Reading a minibinder's interface with HPr

The target is the phosphocarrier protein HPr: MLRAALLTIQTAQNIVIVQEVVVKNQAGLHTRPAAAVVKLASRFKSDFFIEMQGVVINAKSIIGVMSLAAPKGTKLTLKLDGEDADEAARQLVEFFEQGFGEQ

The starting design is a 91-residue minibinder: HETIEERAERELAPIKAEFARELRPVFLKQLGEFLAEAKARGVDVTDPAAAVALVDELEPAQDKVRQPLARKFERREEPIRRRARRELAAR

In silico complex, binder last:
Amino acid sequence: MLRAALLTIQTAQNIVIVQEVVVKNQAGLHTRPAAAVVKLASRFKSDFFIEMQGVVINAKSIIGVMSLAAPKGTKLTLKLDGEDADEAARQLVEFFEQGFGEQ
Amino acid sequence: HETIEERAERELAPIKAEFARELRPVFLKQLGEFLAEAKARGVDVTDPAAAVALVDELEPAQDKVRQPLARKFERREEPIRRRARRELAAR
Repeated sequence: MLRAALLTIQTAQNIVIVQEVVVKNQAGLHTRPAAAVVKLASRFKSDFFIEMQGVVINAKSIIGVMSLAAPKGTKLTLKLDGEDADEAARQLVEFFEQGFGEQ
Repeated sequence: HETIEERAERELAPIKAEFARELRPVFLKQLGEFLAEAKARGVDVTDPAAAVALVDELEPAQDKVRQPLARKFERREEPIRRRARRELAAR
């Protein structure tokens, strides 16, 4: 099932969450918030990917997240897949919405 | 028909886009600095705690590099914001 209404897809063992966020802090997704995103994501068992302008990276990889070089205003699609994907998405989306604790 | 806020956003948009374009190569250079330092120290970048610790150590110097660019674009944005504030206050 591949419709927008299926942004939350459940299998027998996994939940799939697809959420859009916008980079909100002035400095953007530079090295410090990129590392913090990976650290937060590593607390969860779910796979985590970020899509930016058609490019998909593994967001549990600090090199992957840093390589996005996403400035303020960039729209990113977060993709979580795993048994804890809904909680992972809630915390990761909130971290993006807070601008990574930066202005 | 455009609100004061909408006009300010429209005028800010190209300045923010230019800032984003100038900032991107700085991000990529700073990624390269992180990777070079991790290699020199033997830091395992696949370990999130070790990677964060190294990023935190580099951040004061890397932030100093980013700050002049951020101030440049803040100075270009400020007249637009100041005008909008004055117009809203006059209502």

The binder lays two helices across HPr. The first covers the target's loop residues Gly28, His30, Ala69 and Pro71, along with a largely nonpolar helical patch around Ile62, Ile63 and Met66. The second follows the target helix running from Thr31 to Ser42, which carries the positively charged Arg32 and Lys39.

Each step makes one substitution in the baseline, the best binder so far. All structures and outcomes here are computed predictions, with no laboratory measurement behind them.

Step 1. Problem: Does changing leucine 35 to histidine make the binder bind better? The leucine rests against the target's Ile63. Solution: No, it is predicted to bind worse. Histidine finds no lasting partner, although binder Phe34 picks up Ile63. A polar ring probably suits this nonpolar spot poorly.

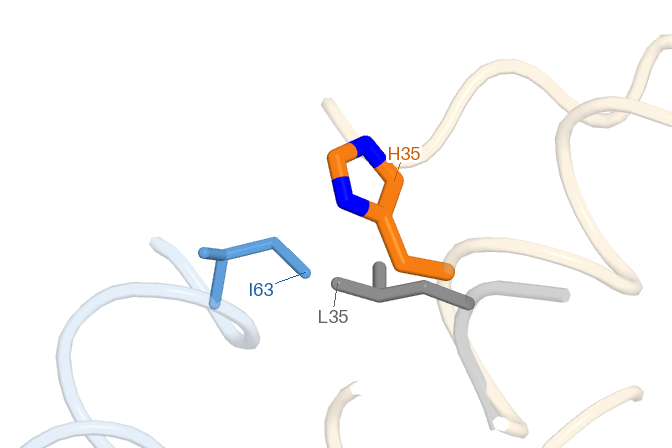
Leucine 35 to histidine beside target Ile63, with the old side chain in gray, the new one in orange and the target in blue. Dashes in these pictures mark polar contacts in a single prediction; the description keeps to bonds found in a majority of the models.

Step 2. Problem: What happens on changing phenylalanine 27 to leucine? The ring lies against the target's Gly28, His30 and Ala69. Solution: Predicted binding increases, and Leu27 joins the baseline. It keeps His30 and Ala69, while binder Leu23 reaches target Ala27 and binder Pro48 eases off target Val38 and Ser42. The smaller side chain may let the helix settle against the loops.

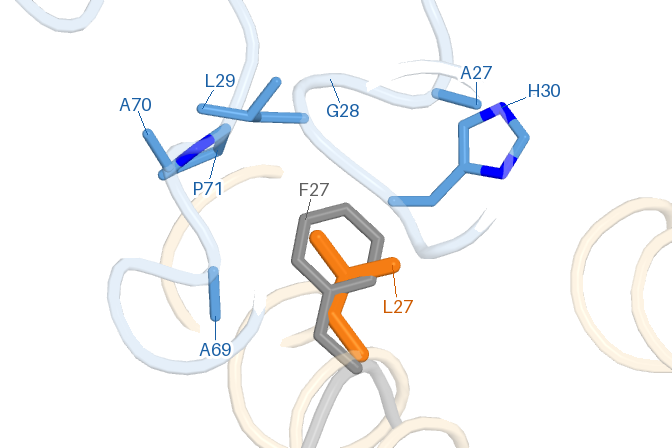
Phenylalanine 27 to leucine among target Gly28, His30 and Ala69.

Step 3. Problem: Is arginine 24 to phenylalanine an upgrade or a downgrade? The arginine hydrogen-bonds to the target's Leu68 backbone and touches its Ala69. Solution: A large predicted downgrade. Phenylalanine still touches Ala69 but cannot make the hydrogen bond, which is probably an important anchor.

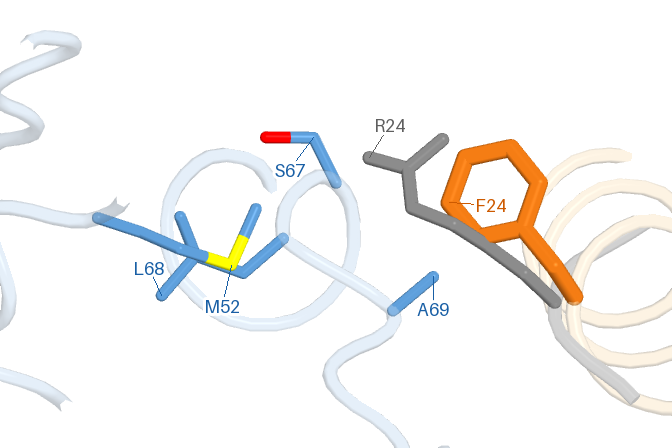
Arginine 24 to phenylalanine near target Leu68 and Ala69.

Step 4. Problem: Does leucine 35 to phenylalanine, at the contact with target Ile63, weaken binding? Solution: Yes, predicted binding falls sharply. The ring still meets Ile63, while binder Pro48 loses target Lys39. The contacts hardly explain so large a drop, though the ring may be too bulky here.

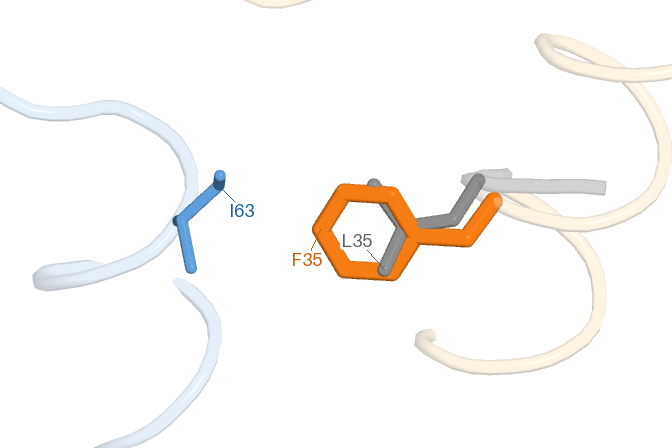
Leucine 35 to phenylalanine beside target Ile63.

Step 5. Problem: Would leucine 23 to glutamine help or hurt? The leucine leans on the target's Ala27. Solution: It helps in the prediction, and Gln23 is carried forward. It hydrogen-bonds to the target backbone at Gln26, Ala27 and Lys72 and touches Pro71. Binder Phe19 also gains target Lys72, and binder Glu74 bonds to target Gln26. The amide likely works by bridging two loops through backbone groups that leucine cannot satisfy.

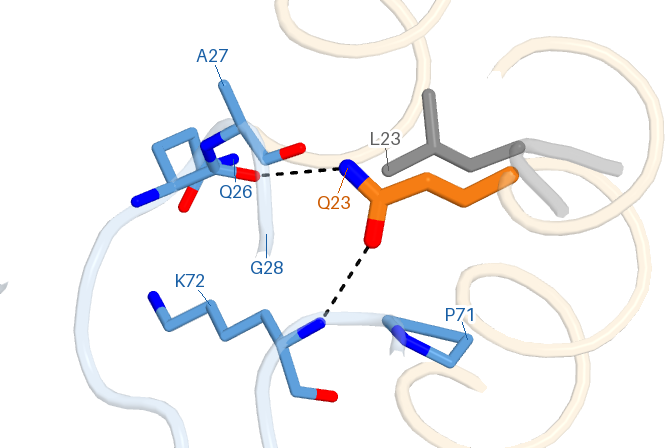
Leucine 23 to glutamine among target Gln26, Ala27, Pro71 and Lys72.

Step 6. Problem: Does glutamate 59 to glutamine improve binding? The glutamate lies against the target's Arg32. Solution: No, it makes modelled binding worse. Glutamine keeps that contact and has nearly the same shape, which points to the lost negative charge as the cause.

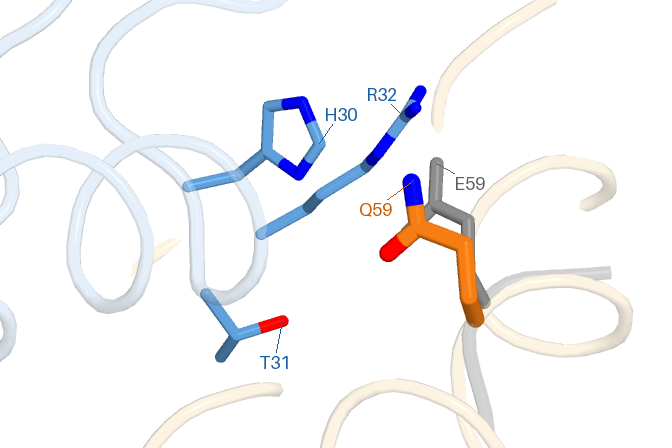
Glutamate 59 to glutamine near target Thr31 and Arg32.

Step 7. Problem: Does glutamine 30 to tyrosine give a better binder? The glutamine only grazes the target's Thr31. Solution: No, it is predicted to bind far worse. Tyrosine reaches target His30 and other contacts appear, but binder Glu74 loses target Gln26. The large ring may shift how the binder sits.

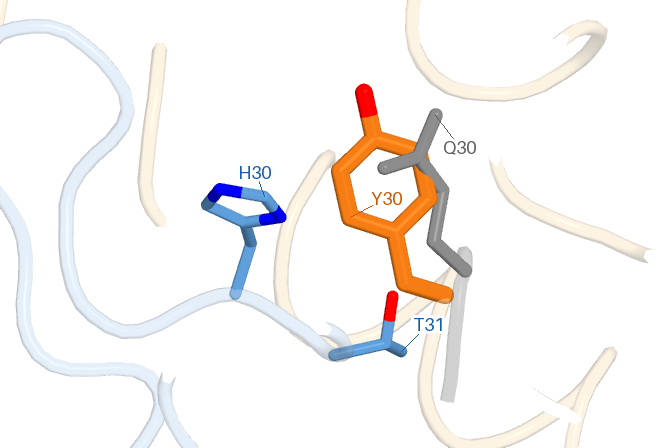
Glutamine 30 to tyrosine beside target His30 and Thr31.

Step 8. Problem: What does arginine 66 to serine do to binding? The arginine lies along the target's His30 and hydrogen-bonds to it. Solution: Computed binding decreases. Serine holds no steady contact, probably because it is too short, and gains elsewhere do not compensate.

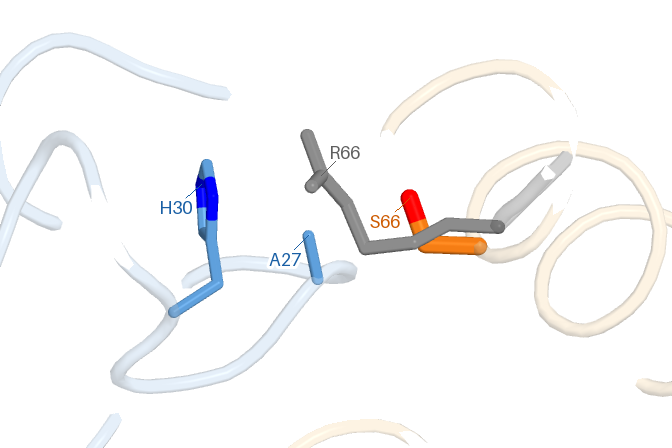
Arginine 66 to serine, with target Ala27 and His30.

Step 9. Problem: Is leucine 31 to asparagine an upgrade or a downgrade? The leucine covers the target's Met66 and Ser67. Solution: Neither; the prediction is a sideways move, so leucine stays. Asparagine gives up Ser67 but still touches Met66 and hydrogen-bonds to its backbone. That bond may offset the lost packing.

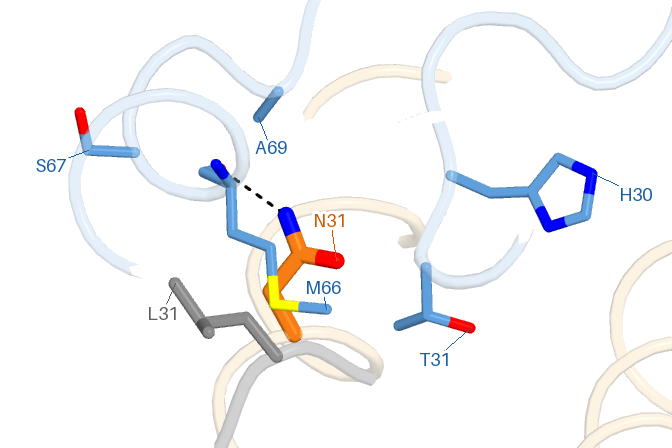
Leucine 31 to asparagine near target Met66 and Ser67.

Step 10. Problem: Does glutamate 59 to aspartate, at the contact with target Arg32, weaken binding? Solution: No, predicted binding looks unaffected, and the baseline keeps glutamate. Aspartate forms a salt bridge with Arg32. Set beside the glutamine result, this suggests that charge matters more than length here.

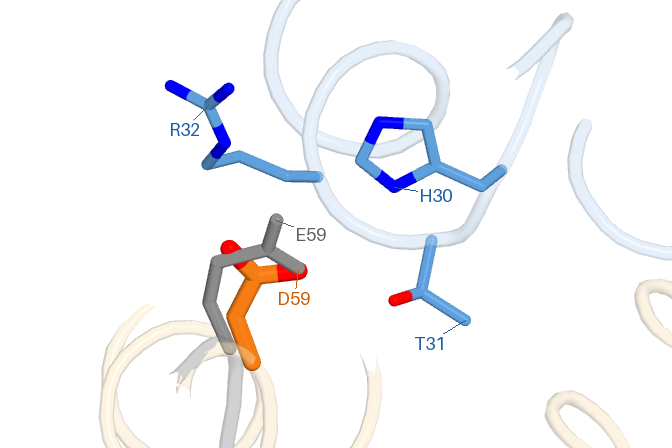
Glutamate 59 to aspartate near target Thr31 and Arg32.

Step 11. Problem: Would arginine 66 to threonine help or hurt? This arginine is the hydrogen-bonding partner of target His30. Solution: It is predicted to hurt. Threonine touches target Ala27 instead, and binder Glu59 gains a salt bridge to target Arg32, but neither seems to replace the hold on His30.

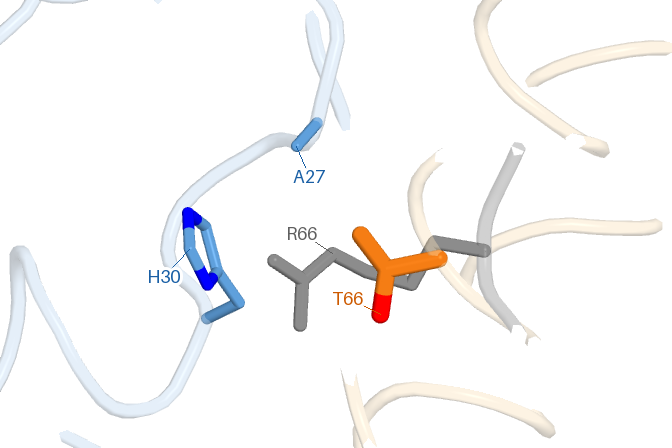
Arginine 66 to threonine, with target Ala27 and His30.

Step 12. Problem: Does proline 48 to leucine improve binding? In the baseline, the proline merely brushes the target's Val38, Lys39, Ser42 and Ile62. Solution: Yes, predicted binding improves, and Leu48 enters the baseline. It sits against Val38 and Lys39, and binder Arg24 adds a hydrogen bond to the target's Ala69 backbone. The longer reach probably closes a gap that proline leaves.

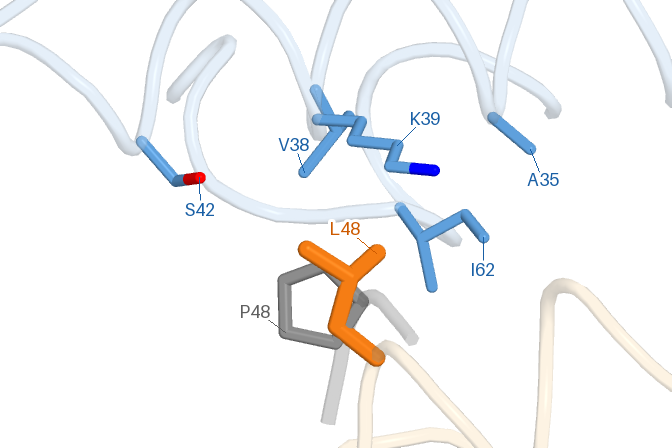
Proline 48 to leucine among target Val38, Lys39, Ser42 and Ile62.

Step 13. Problem: Does alanine 70 to methionine make the binder bind better? The alanine touches the target's Gln26. Solution: No, modelled binding stays about the same, and alanine remains. Methionine extends to target Ala27 as well, but binder Glu74 loses Gln26, so the changes may cancel.

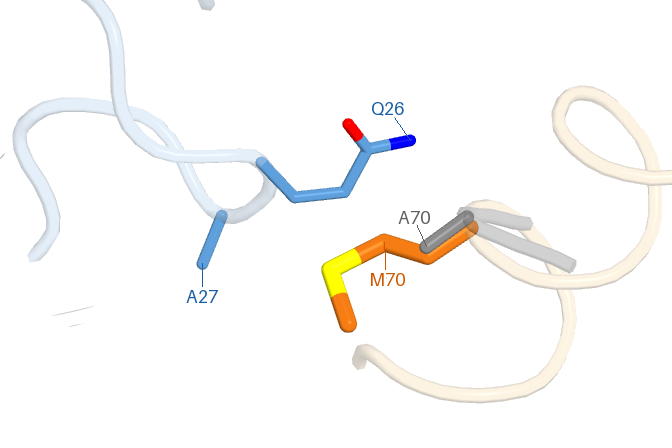
Alanine 70 to methionine beside target Gln26 and Ala27.

Step 14. Problem: What happens with glutamate 74 to aspartate? The glutamate also rests on the target's Gln26. Solution: Predicted binding stays put, as does the baseline. The shorter aspartate has no stable contact with HPr, which suggests that this touch contributes little.

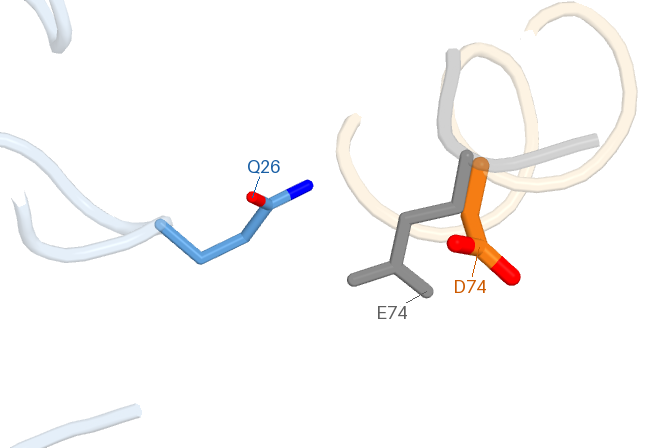
Glutamate 74 to aspartate, with target Gln26.

Step 15. Problem: Is glutamate 59 to tyrosine, replacing the acid against target Arg32, an upgrade or a downgrade? Solution: A predicted downgrade. Tyrosine meets target Thr31 and makes a backbone hydrogen bond with Arg32, while binder Gln62 loses its bond to Thr31. The missing charge is again a likely cause, perhaps with some crowding.

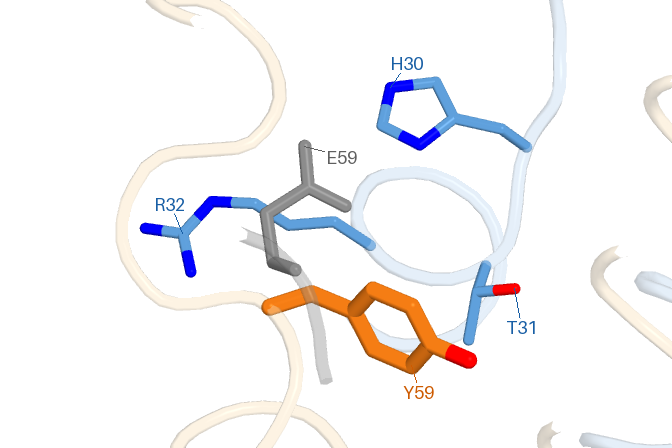
Glutamate 59 to tyrosine near target His30, Thr31 and Arg32.

Step 16. Problem: Does arginine 66 to glutamate, at the hydrogen bond to target His30, weaken binding? Solution: Yes, in the prediction it does. Glutamate makes no lasting target contact, and binder Gln62 again lets go of target Thr31. As with serine and threonine, losing His30 is the simplest explanation.

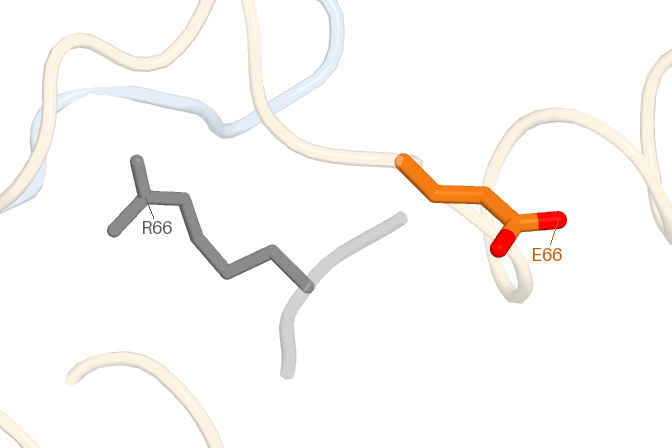
Arginine 66 to glutamate, with the old binder overlaid on the new pose and no target residue near enough to draw.

Step 17. Problem: Would aspartate 56 to tryptophan help or hurt? The aspartate scarcely reaches the target's Arg32. Solution: Neither, really, according to the prediction, so aspartate stays. Tryptophan lies against Arg32, but binder Leu48 loses target Lys39 and binder Glu59 comes close to the like-charged target Glu102. Gains and costs plausibly balance.

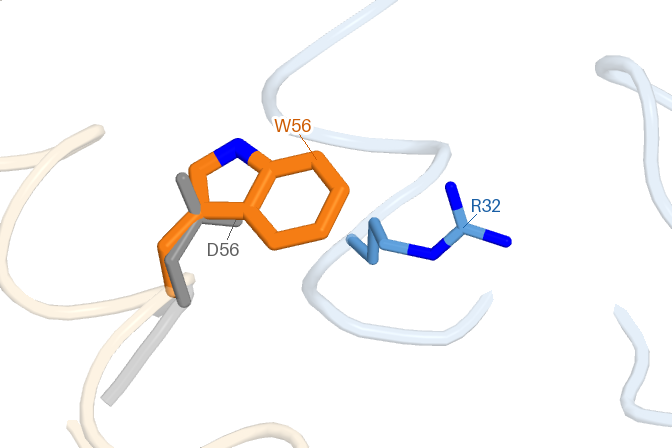
Aspartate 56 to tryptophan beside target Arg32.

Step 18. Problem: Does leucine 48 to glutamate improve binding? The leucine contacts the target's Val38 and Lys39. Solution: No, it is predicted to be roughly neutral, and leucine is retained. Glutamate touches the target's Lys39 and Ile62 and hydrogen-bonds to its Ser42. Reach, or simply replacing proline, seems to matter more here than being nonpolar.

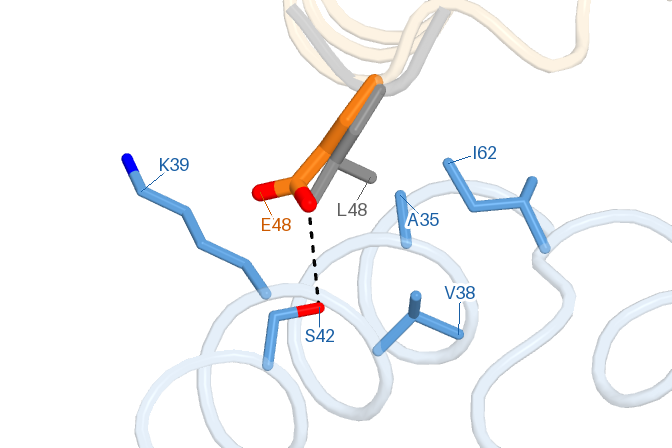
Leucine 48 to glutamate among target Val38, Lys39, Ser42 and Ile62.

Step 19. Problem: Does glutamine 23 to tyrosine give better binding? The glutamine bonds to the target backbone at Gln26, Ala27 and Lys72 and touches Pro71. Solution: No, it is expected to bind worse. Tyrosine keeps only Ala27 and Pro71, and binder Phe19 trades target Gln26 and Lys72 for Pro71. The ring apparently cannot reproduce the amide's network of hydrogen bonds.

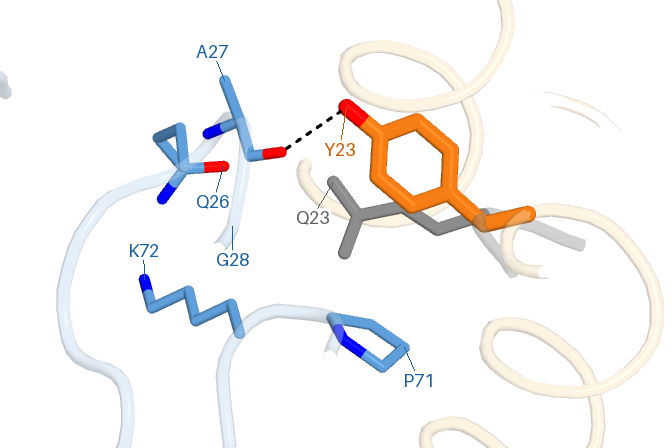
Glutamine 23 to tyrosine among target Gln26, Ala27, Pro71 and Lys72.

The best design overall carries leucine 23 to glutamine, phenylalanine 27 to leucine and proline 48 to leucine. It is predicted to bind far better than the start, with a confidently modelled interface.

Its sequence is: HETIEERAERELAPIKAEFAREQRPVLLKQLGEFLAEAKARGVDVTDLAAAVALVDELEPAQDKVRQPLARKFERREEPIRRRARRELAAR

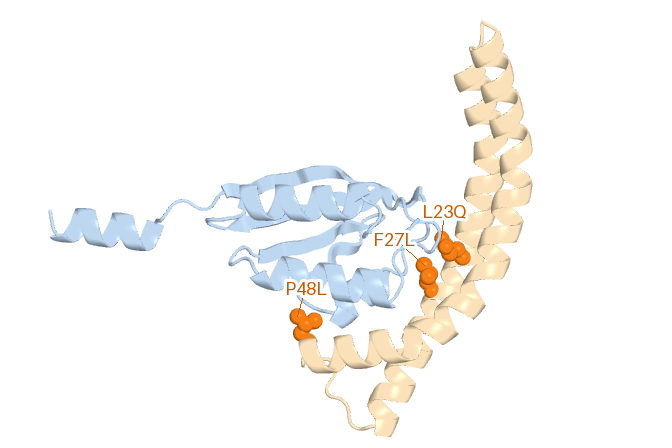
The final complex, with HPr in pale blue, the binder in pale orange and the side chains that differ from the start as orange spheres.

So what does HPr want from a binder? Along the binder's first helix, the predictions favor side chains that hydrogen-bond to exposed target backbone: glutamine at 23 between the loops, and arginine at 24 against target Leu68 and Ala69. They favor leucine at 27 and 35, although Leu35 has no steady target contact in the final model, so its role may be indirect. Position 31 accepts either leucine or asparagine against target Met66.

Along the second helix, they favor arginine at 66 for target His30, an acidic residue at 59 for target Arg32, and leucine or glutamate at 48 to reach the surface around target Lys39. Binder positions 56, 70 and 74 look indifferent to the substitutions tried. The predictions argue against proline at 48, losing the charge at 59, short or acidic residues at 66, and the aromatic rings tried at 23, 24, 27, 30, 35 and 59.